Mutations in a nanobody designed against a DUF5659 protein

The target is the DUF5659 domain-containing protein from the Microgenomates group.

Target sequence: MEDQDKNYKTSDFCLAAYLLAKNVPLTGTDREGGNRVTFLYQSSDELSLLISEYFQMQAVIEPMAFFAAQKRLKQIIYQK

Starting nanobody, numbered sequentially along the chain: QVQLVESGGGLVQTGGSLRLSCAASGRTFIIMDMGWFRQAPGKEREFVSSIRWYEGNTFYANSVKGRFTISRDNAKNTVYLQMNSLKAEDTAVYYCAAARRFYTTNTEPSDYDYWGQGTQVTVSS

Co-folded model of the target and the binder:
């Protein structure tokens, strides 16, 4: 456990909302360049699997959970 | 679990071009990053270029910026390295590598989990 900065970074709001709905905790945000928010996650094999399912159009999520995650993510973005 | 096979190496004159290919097979859905490293005789393996598999972001060592271009073909699970304006210093065995995790500083050999056998690139005057 000596590795540092093992982060996955993405500006894809849809992916970030999906990960939140799957209970993957956001470890931070970065606003480099002003308007675009970059979402940070701790890298793991479990995260990689979820990301691969998302990009392969195989992700499954309950619609109301995804909608709620989007709203929560917007609150995180605009209150911090 | 993931197998990587390089091709496209060979002998080329200074100023010439080559395109390397790296085909991935097996459990390719776990790949987050693919890259190229090279090793000249008597030297350590050094980073050349990488691409985030799904997002497409690219990164280059300063020594190859503007001359090399990394790209990928998702349908073929293949990564390419287009090498232009080749110099004698580019002579090396080129290795394809894949990582199942993306790290902020994903340019060290230790960050990569799967490796190809390498393909020789020789640049002569």
């Amino acid at each position: 456990m000596e590795d540092q900065d093992k982060n996955y970074k993405t500006s894809d709001f849809c992916l970030a909302a999906y990960l939140l709905a799957k209970n993957v905790p956001l470890t931070g945000t970065d606003r480099e360049g002003g308007n675009r928010v970059t979402f940070l996650y701790q890298s793991s094999d479990e995260l990689s699997l979820l990301i691969s399912e998302y990009f392969q159009m195989q992700a499954v999520i309950e619609p109301m959970a995804f909608f709620a995650a989007q709203k929560r993510l917007k609150q995180i973005i605009y209150q911090k | 679990q993931v197998q990587l096979v390089e091709s496209g190496g060979g002998l080329v004159q200074t100023g010439g071009s080559l395109r390397l290919s790296c085909a991935a097979s097996g459990r390719t859905f776990i790949i987050m990053d693919m890259g190229w490293f090279r090793q000249a005789p008597g030297k350590e393996r050094e980073f050349v270029s990488s691409i985030r598999w799904y997002e497409g972001n690219t990164f280059y060592a300063n020594s190859v910026k503007g001359r090399f271009t990394i790209s990928r073909d998702n349908a073929k699970n293949t990564v390419y390295l287009q090498m232009n304006s080749l110099k004698a210093e580019d002579t090396a065995v080129y290795y394809c590598a894949a990582a199942r995790r993306f790290y902020t500083t994903n340019t060290e050999p230790s960050d990569y989990d799967y490796w190809g056998q390498g393909t020789q690139v020789t640049v002569s005057s």

All structures and binding outcomes here are computed predictions, and none has been measured.

1. What do Phe29Leu and Tyr103Glu together do to the strength of the complex? Prediction: Nothing notable, so the starting design remains the current lead. In CDR1, Phe29 rests against target Leu49. Leu29 loses that contact, but the binder's Ile30 takes it over, and its Tyr54 gains hydrogen bonds to target Ser52 and Gln56. In CDR3, Glu103 lies against target Lys6 as the tyrosine does. Losses and gains may simply balance.

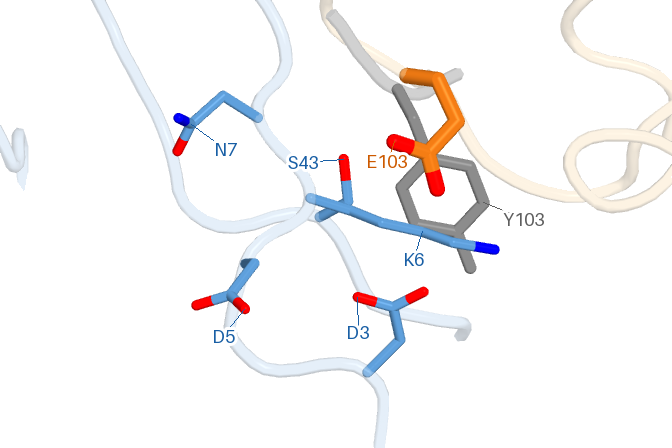
Tyr103Glu, with the old side chain in gray, the new one in orange and target residues, including Asp5, Lys6 and Asn7, in blue. The close-ups each come from a single predicted structure, whose polar contacts are dashed; the discussion ignores those that don't recur across predictions.

2. Should Tyr54Met go into the affinity-maturation round? Prediction: No; it seems to undermine binding. Tyr54, in CDR2, lies against Ser52 and Phe55 on a target helix. The mutant cannot be placed reliably on the target, so its contacts are unknown, but a flexible methionine may be a poor substitute for a flat ring beside target Phe55.

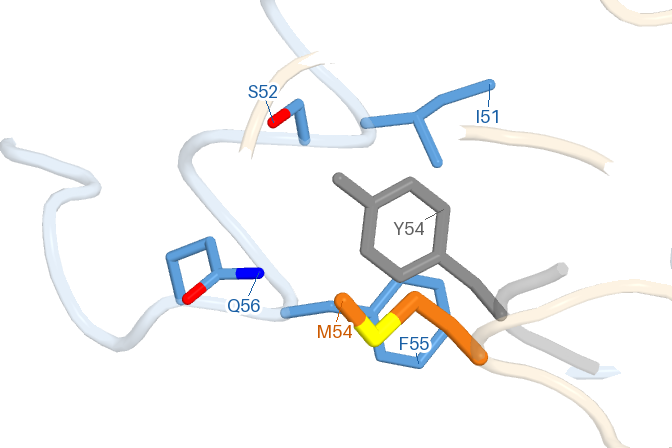
Tyr54Met beside target Ile51, Ser52, Phe55 and Gln56.

3. Claim: the mutant carrying Arg100Gln and Tyr103Asn binds about as well as the current lead. True or false? Prediction: True, and neither mutation is kept. Arg100, in CDR3, forms a salt bridge with target Asp45 and a backbone hydrogen bond to target Ser48. Gln100 instead hydrogen-bonds to both and to the backbone of target Ser44. Asn103 leaves target Lys6 and only grazes target Gln4 and Lys9. The binder shifts, so that its Arg27 pairs with target Asp45, its Phe29 meets target Ser48 and its Met32 meets target Tyr8. The replacement salt bridge may help offset the lost one.

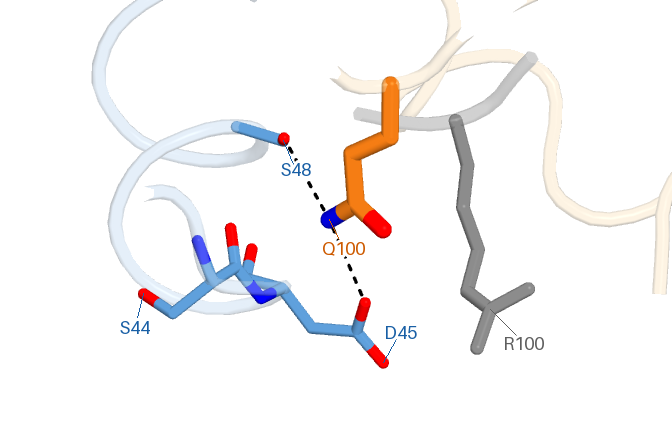
Arg100Gln with target Ser44, Asp45 and Ser48.

4. Would Tyr54Gln combined with Thr104Tyr hurt the binder's grip on the target? Prediction: Yes, it would weaken binding. Glutamine removes the ring that sits against target Ser52 and Phe55, while tyrosine adds bulk in CDR3 where Thr104 only brushes target Asp5 and Asn7. No dependable model of the complex emerges, and the two mutations' effects cannot be separated.

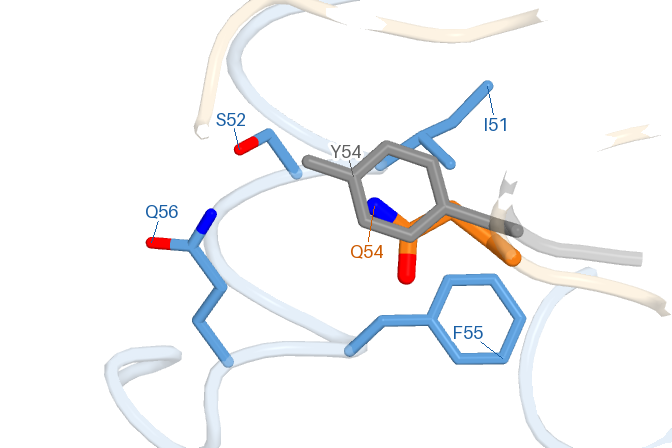
Tyr54Gln near target Ile51, Ser52, Phe55 and Gln56.

5. In which direction, if any, does Asp111Thr move binding? Prediction: Upward; binding improves, and this mutant becomes the current lead. Neither side chain at this CDR3 position keeps steady contact with the target. Elsewhere in the loop, Phe102 gains contact with target Ile51, and Thr104 settles against target Asp5 with a hydrogen bond between their backbones. The benefit therefore looks indirect, perhaps a change in how the loop sits.

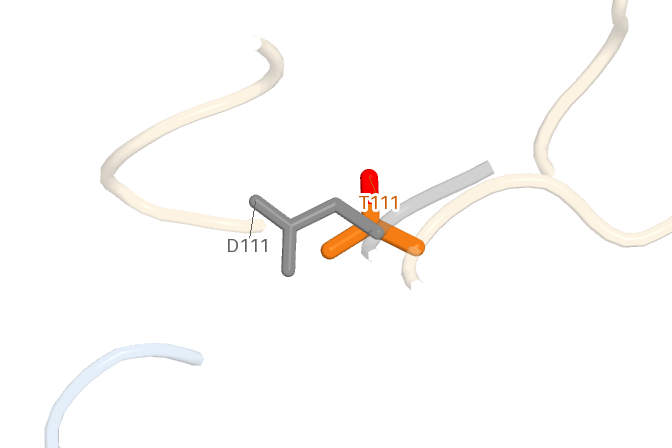
Asp111Thr, with no target residue close enough to be drawn.

6. True or false: compared with the current lead, Tyr54Thr changes binding very little. Prediction: False; binding deteriorates sharply. In this lead, Tyr54 spans target Ser52, Phe55 and Gln56, whereas the mutant has no well-defined position on the target. Threonine retains a hydroxyl but is probably too short to cover that stretch of helix.

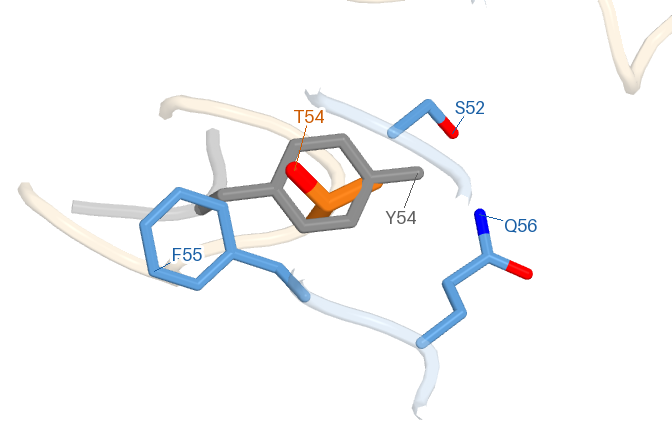
Tyr54Thr alongside target Ser52, Phe55 and Gln56.

7. What does Glu55Gln do to the strength of the complex? Prediction: It weakens it greatly. The binder's Glu55, in CDR2, hydrogen-bonds to target Tyr8 and lies against target Tyr8 and Phe55. With glutamine, the binding geometry is uncertain. The two side chains are nearly the same size, which suggests that the carboxylate matters, possibly as a stronger acceptor for the tyrosine hydroxyl.

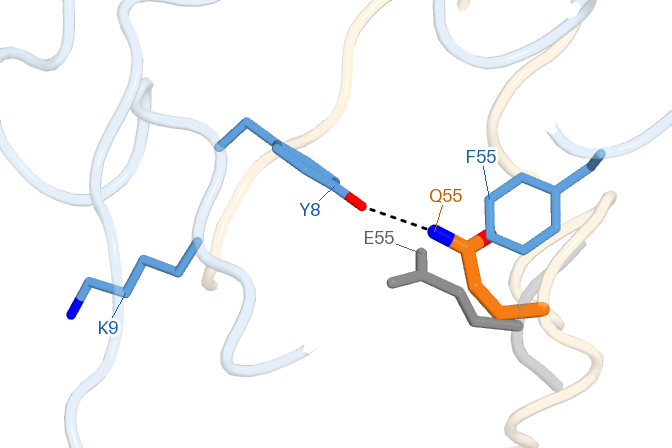
Glu55Gln with target Tyr8, Lys9 and Phe55.

8. Should Tyr54Ser go into the affinity-maturation round? Prediction: No; it seems to undermine binding severely. The mutant's placement is too uncertain to read contacts from. Serine offers a hydroxyl but very little surface, so it probably cannot replace the ring's packing against target Ser52, Phe55 and Gln56.

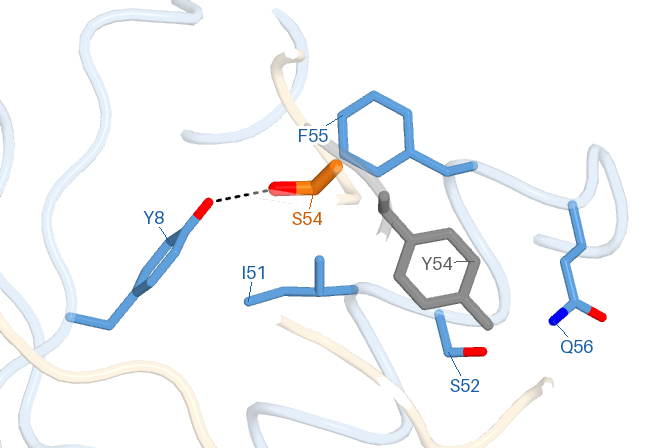
Tyr54Ser among target Tyr8, Ile51, Ser52, Phe55 and Gln56.

9. Claim: the Tyr54Asp mutant and the current lead bind the target about equally. True or false? Prediction: False; the mutant binds worse. No trustworthy arrangement of the complex is found. Aspartate removes the ring that covers target Ser52, Phe55 and Gln56, and its charge is likely a poor match for the nonpolar face of that phenylalanine.

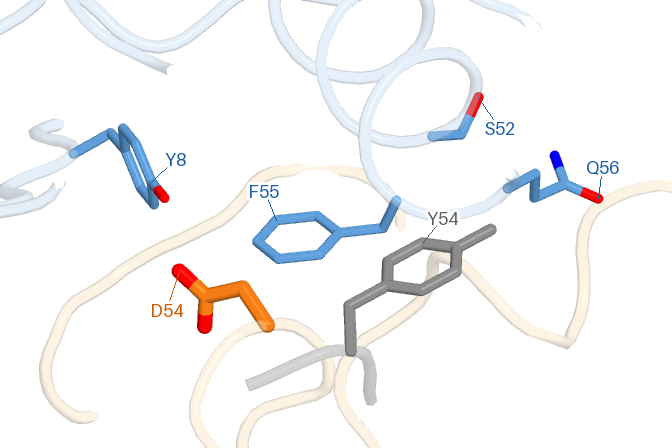
Tyr54Asp laid onto the earlier design's pose, with target Tyr8, Ser52, Phe55 and Gln56.

10. Would Tyr54Asn hurt the binder's grip on the target? Prediction: Yes, it would weaken binding a great deal. Here too, the tyrosine's contacts with the target helix give way to an unresolved interface. Asparagine is neutral, so the missing ring is a likelier common cause of these losses than unwanted charge.

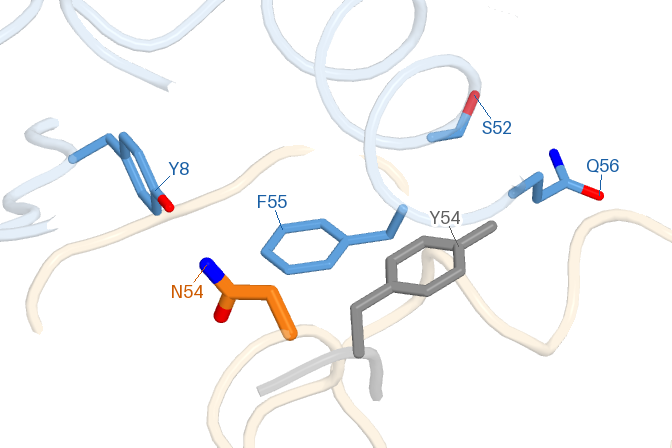
Tyr54Asn overlaid on the earlier design's pose, near target Tyr8, Ser52, Phe55 and Gln56.

11. In which direction, if any, does Tyr103Thr move binding? Prediction: Downward; binding deteriorates. Tyr103 leans on Lys6 in a target loop, and the mutant cannot be positioned with confidence. Losing the ring is not a full explanation, since glutamate and asparagine are tolerated here in mutants 1 and 3, though each comes with a second mutation and on an earlier lead.

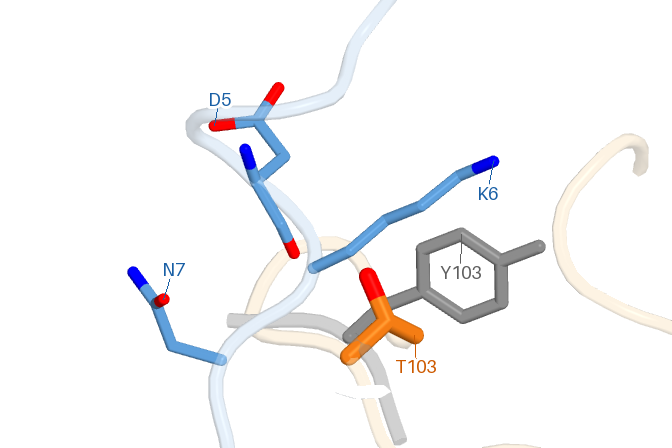
Tyr103Thr laid onto the earlier design's pose, with target Asp5, Lys6 and Asn7.

12. True or false: compared with the current lead, Arg101Leu changes binding very little. Prediction: False; binding improves, and the mutation joins Asp111Thr in the current lead. Arg101, in CDR3, touches target Ser44 and forms a salt bridge with target Asp45, but it also brings its positive charge close to target Lys6. Leucine fits against all three. Relief of that repulsion, together with nonpolar packing, appears to outweigh the lost salt bridge.

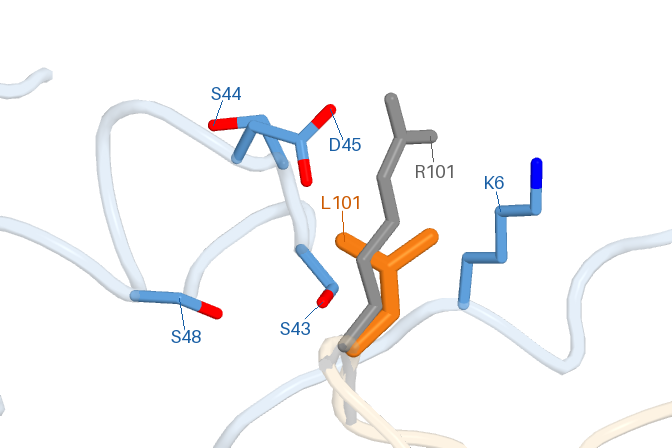
Arg101Leu with target Lys6, Ser43, Ser44, Asp45 and Ser48.

13. What does Tyr54Phe do to the strength of the complex? Prediction: Nothing notable, and the current lead keeps its tyrosine. Phenylalanine preserves the contacts with target Ser52 and Phe55 and also reaches target Gln56. Because only the hydroxyl is removed, this mutant points to the aromatic ring as the useful part of the side chain.

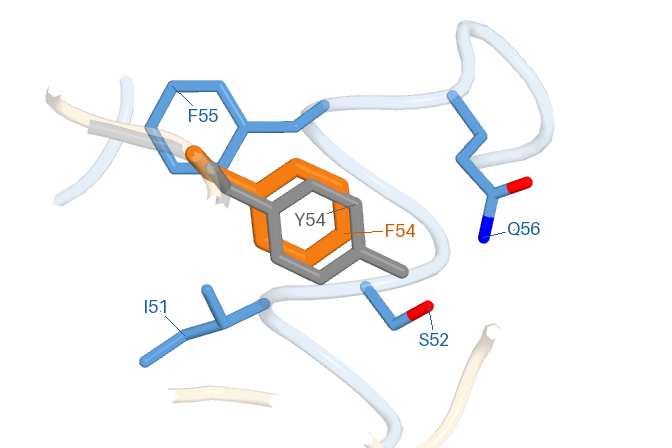
Tyr54Phe beside target Ile51, Ser52, Phe55 and Gln56.

14. Should Ile30Leu go into the affinity-maturation round? Prediction: Optional; binding seems unaffected, and the mutation is not carried forward. Neither isomer at this CDR1 position has a lasting contact with the target. The binder's Tyr54 gains a hydrogen bond to target Gln56 without evident benefit, consistent with a minor role for its hydroxyl.

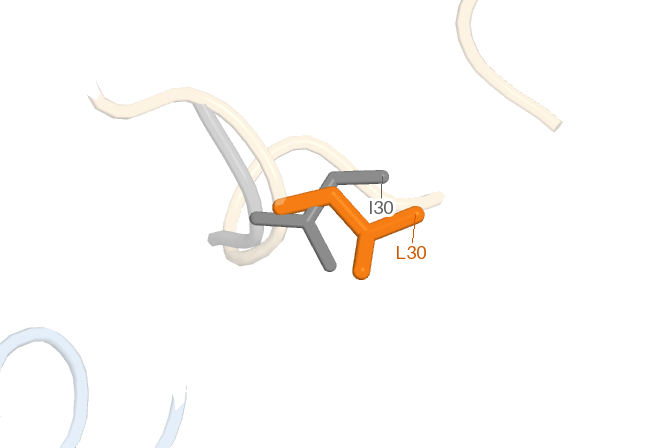
Ile30Leu, with no target residue near enough to show.

15. Claim: the mutant carrying Asp33Val and Met34Ile binds about as well as the current lead. True or false? Prediction: False; it binds better, and both mutations enter the current lead. Neither CDR1 position steadily touches the target, before or after. However, the binder's Met32 regains the contact with target Ile51 seen in the starting design, and its Arg52, in CDR2, now lies against target Tyr8 and hydrogen-bonds to the backbone of target Lys9. The pair may act by repositioning neighboring side chains, and neither mutation can be credited alone.

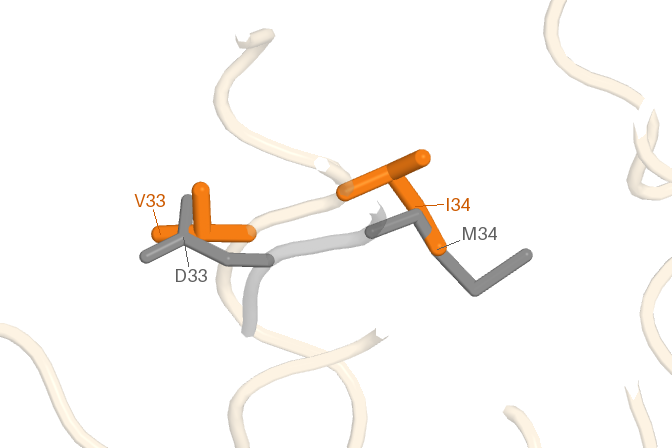
Asp33Val and Met34Ile, with no target residue close enough to be drawn.

16. Would Tyr54Pro hurt the binder's grip on the target? Prediction: Yes, it would weaken binding severely. Tyr54 here rests on target Ser52 and Phe55 and hydrogen-bonds to the serine. Proline touches target Ile51 and Phe55 but gives up the serine, and the binder's Met32 and Phe102 both lose their hold on target Ile51. Besides removing the aromatic ring, proline restricts the backbone, which may help explain why the disturbance spreads.

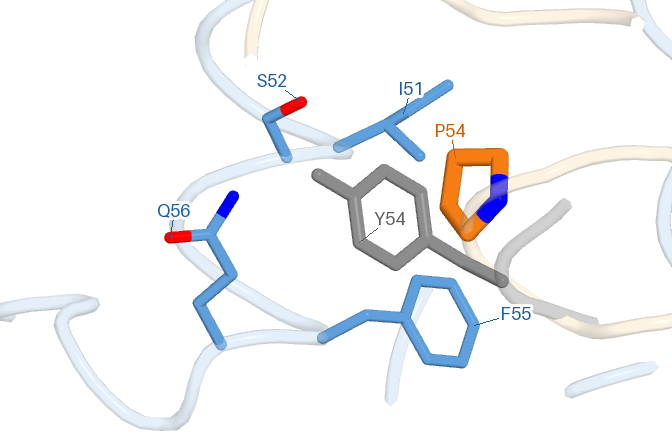
Tyr54Pro near target Ile51, Ser52, Phe55 and Gln56.

17. In which direction, if any, does Leu101Gly move binding? Prediction: Steeply downward, so leucine stays. Leu101 sits against target Ser44 and Asp45, while glycine only skims target Ser43 and Ser48. Both residues are uncharged, so avoiding repulsion from target Lys6 seems insufficient. The position probably also needs a side chain to fill the space, and glycine may loosen the loop.

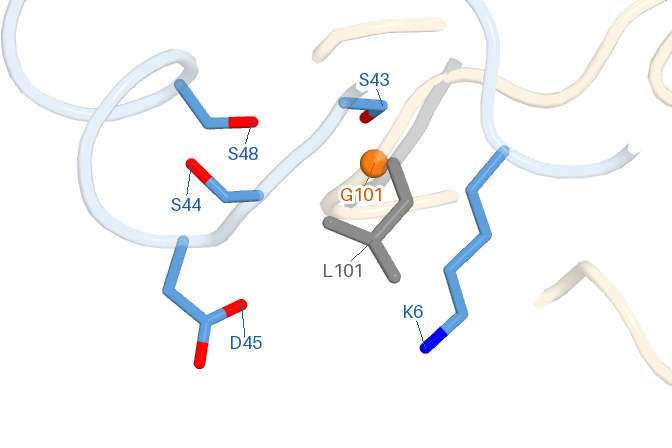
Leu101Gly with target Lys6, Ser43, Ser44, Asp45 and Ser48.

The best design overall is mutant 15, which carries Asp33Val, Met34Ile, Arg101Leu and Asp111Thr. It is predicted to bind far better than the starting nanobody, and its interface is modelled with confidence.

Final sequence: QVQLVESGGGLVQTGGSLRLSCAASGRTFIIMVIGWFRQAPGKEREFVSSIRWYEGNTFYANSVKGRFTISRDNAKNTVYLQMNSLKAEDTAVYYCAAARLFYTTNTEPSTYDYWGQGTQVTVSS

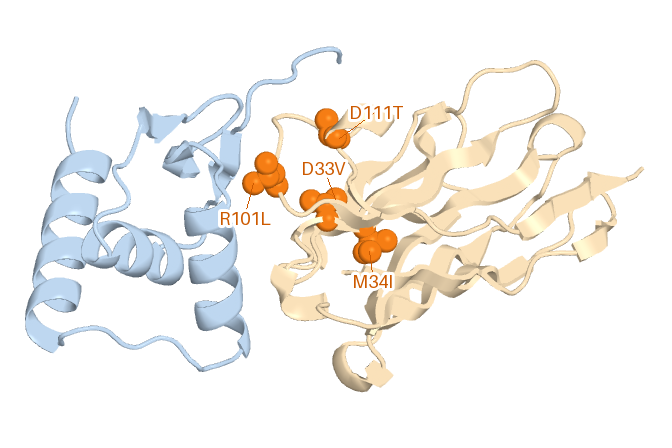
The whole final complex, with the target in pale blue, the binder in pale orange and the side chains that differ from the start as orange spheres.

What does this target want from a binder? In CDR2, the predictions favor an aromatic ring at position 54, either tyrosine or phenylalanine, against target Ser52 and Phe55. Next to it they favor glutamate at 55, hydrogen-bonded to target Tyr8. In CDR3, they prefer leucine at 101, against target Ser44 and Asp45, to either arginine or glycine.

Around these positions, the final model has the binder's Met32 and Phe102 sharing target Ile51, its Arg52 and Phe102 against target Tyr8, and its Thr104 hydrogen-bonded to target Asp5 and Asn7. The binder's Arg100 pairs with target Asp45, and its Tyr103 lies along target Asp5 and Lys6, although both can be replaced in a double mutant with little predicted change. The predictions also favor threonine at binder position 111 and the pair Val33 and Ile34, which appear to help other residues reach the target.

The changes to avoid, on these predictions, are a nonaromatic residue at binder position 54, glutamine in place of the charge at 55, glycine at 101 and threonine at 103. A positive charge close to target Lys6 also looks unfavorable, even when it brings a salt bridge.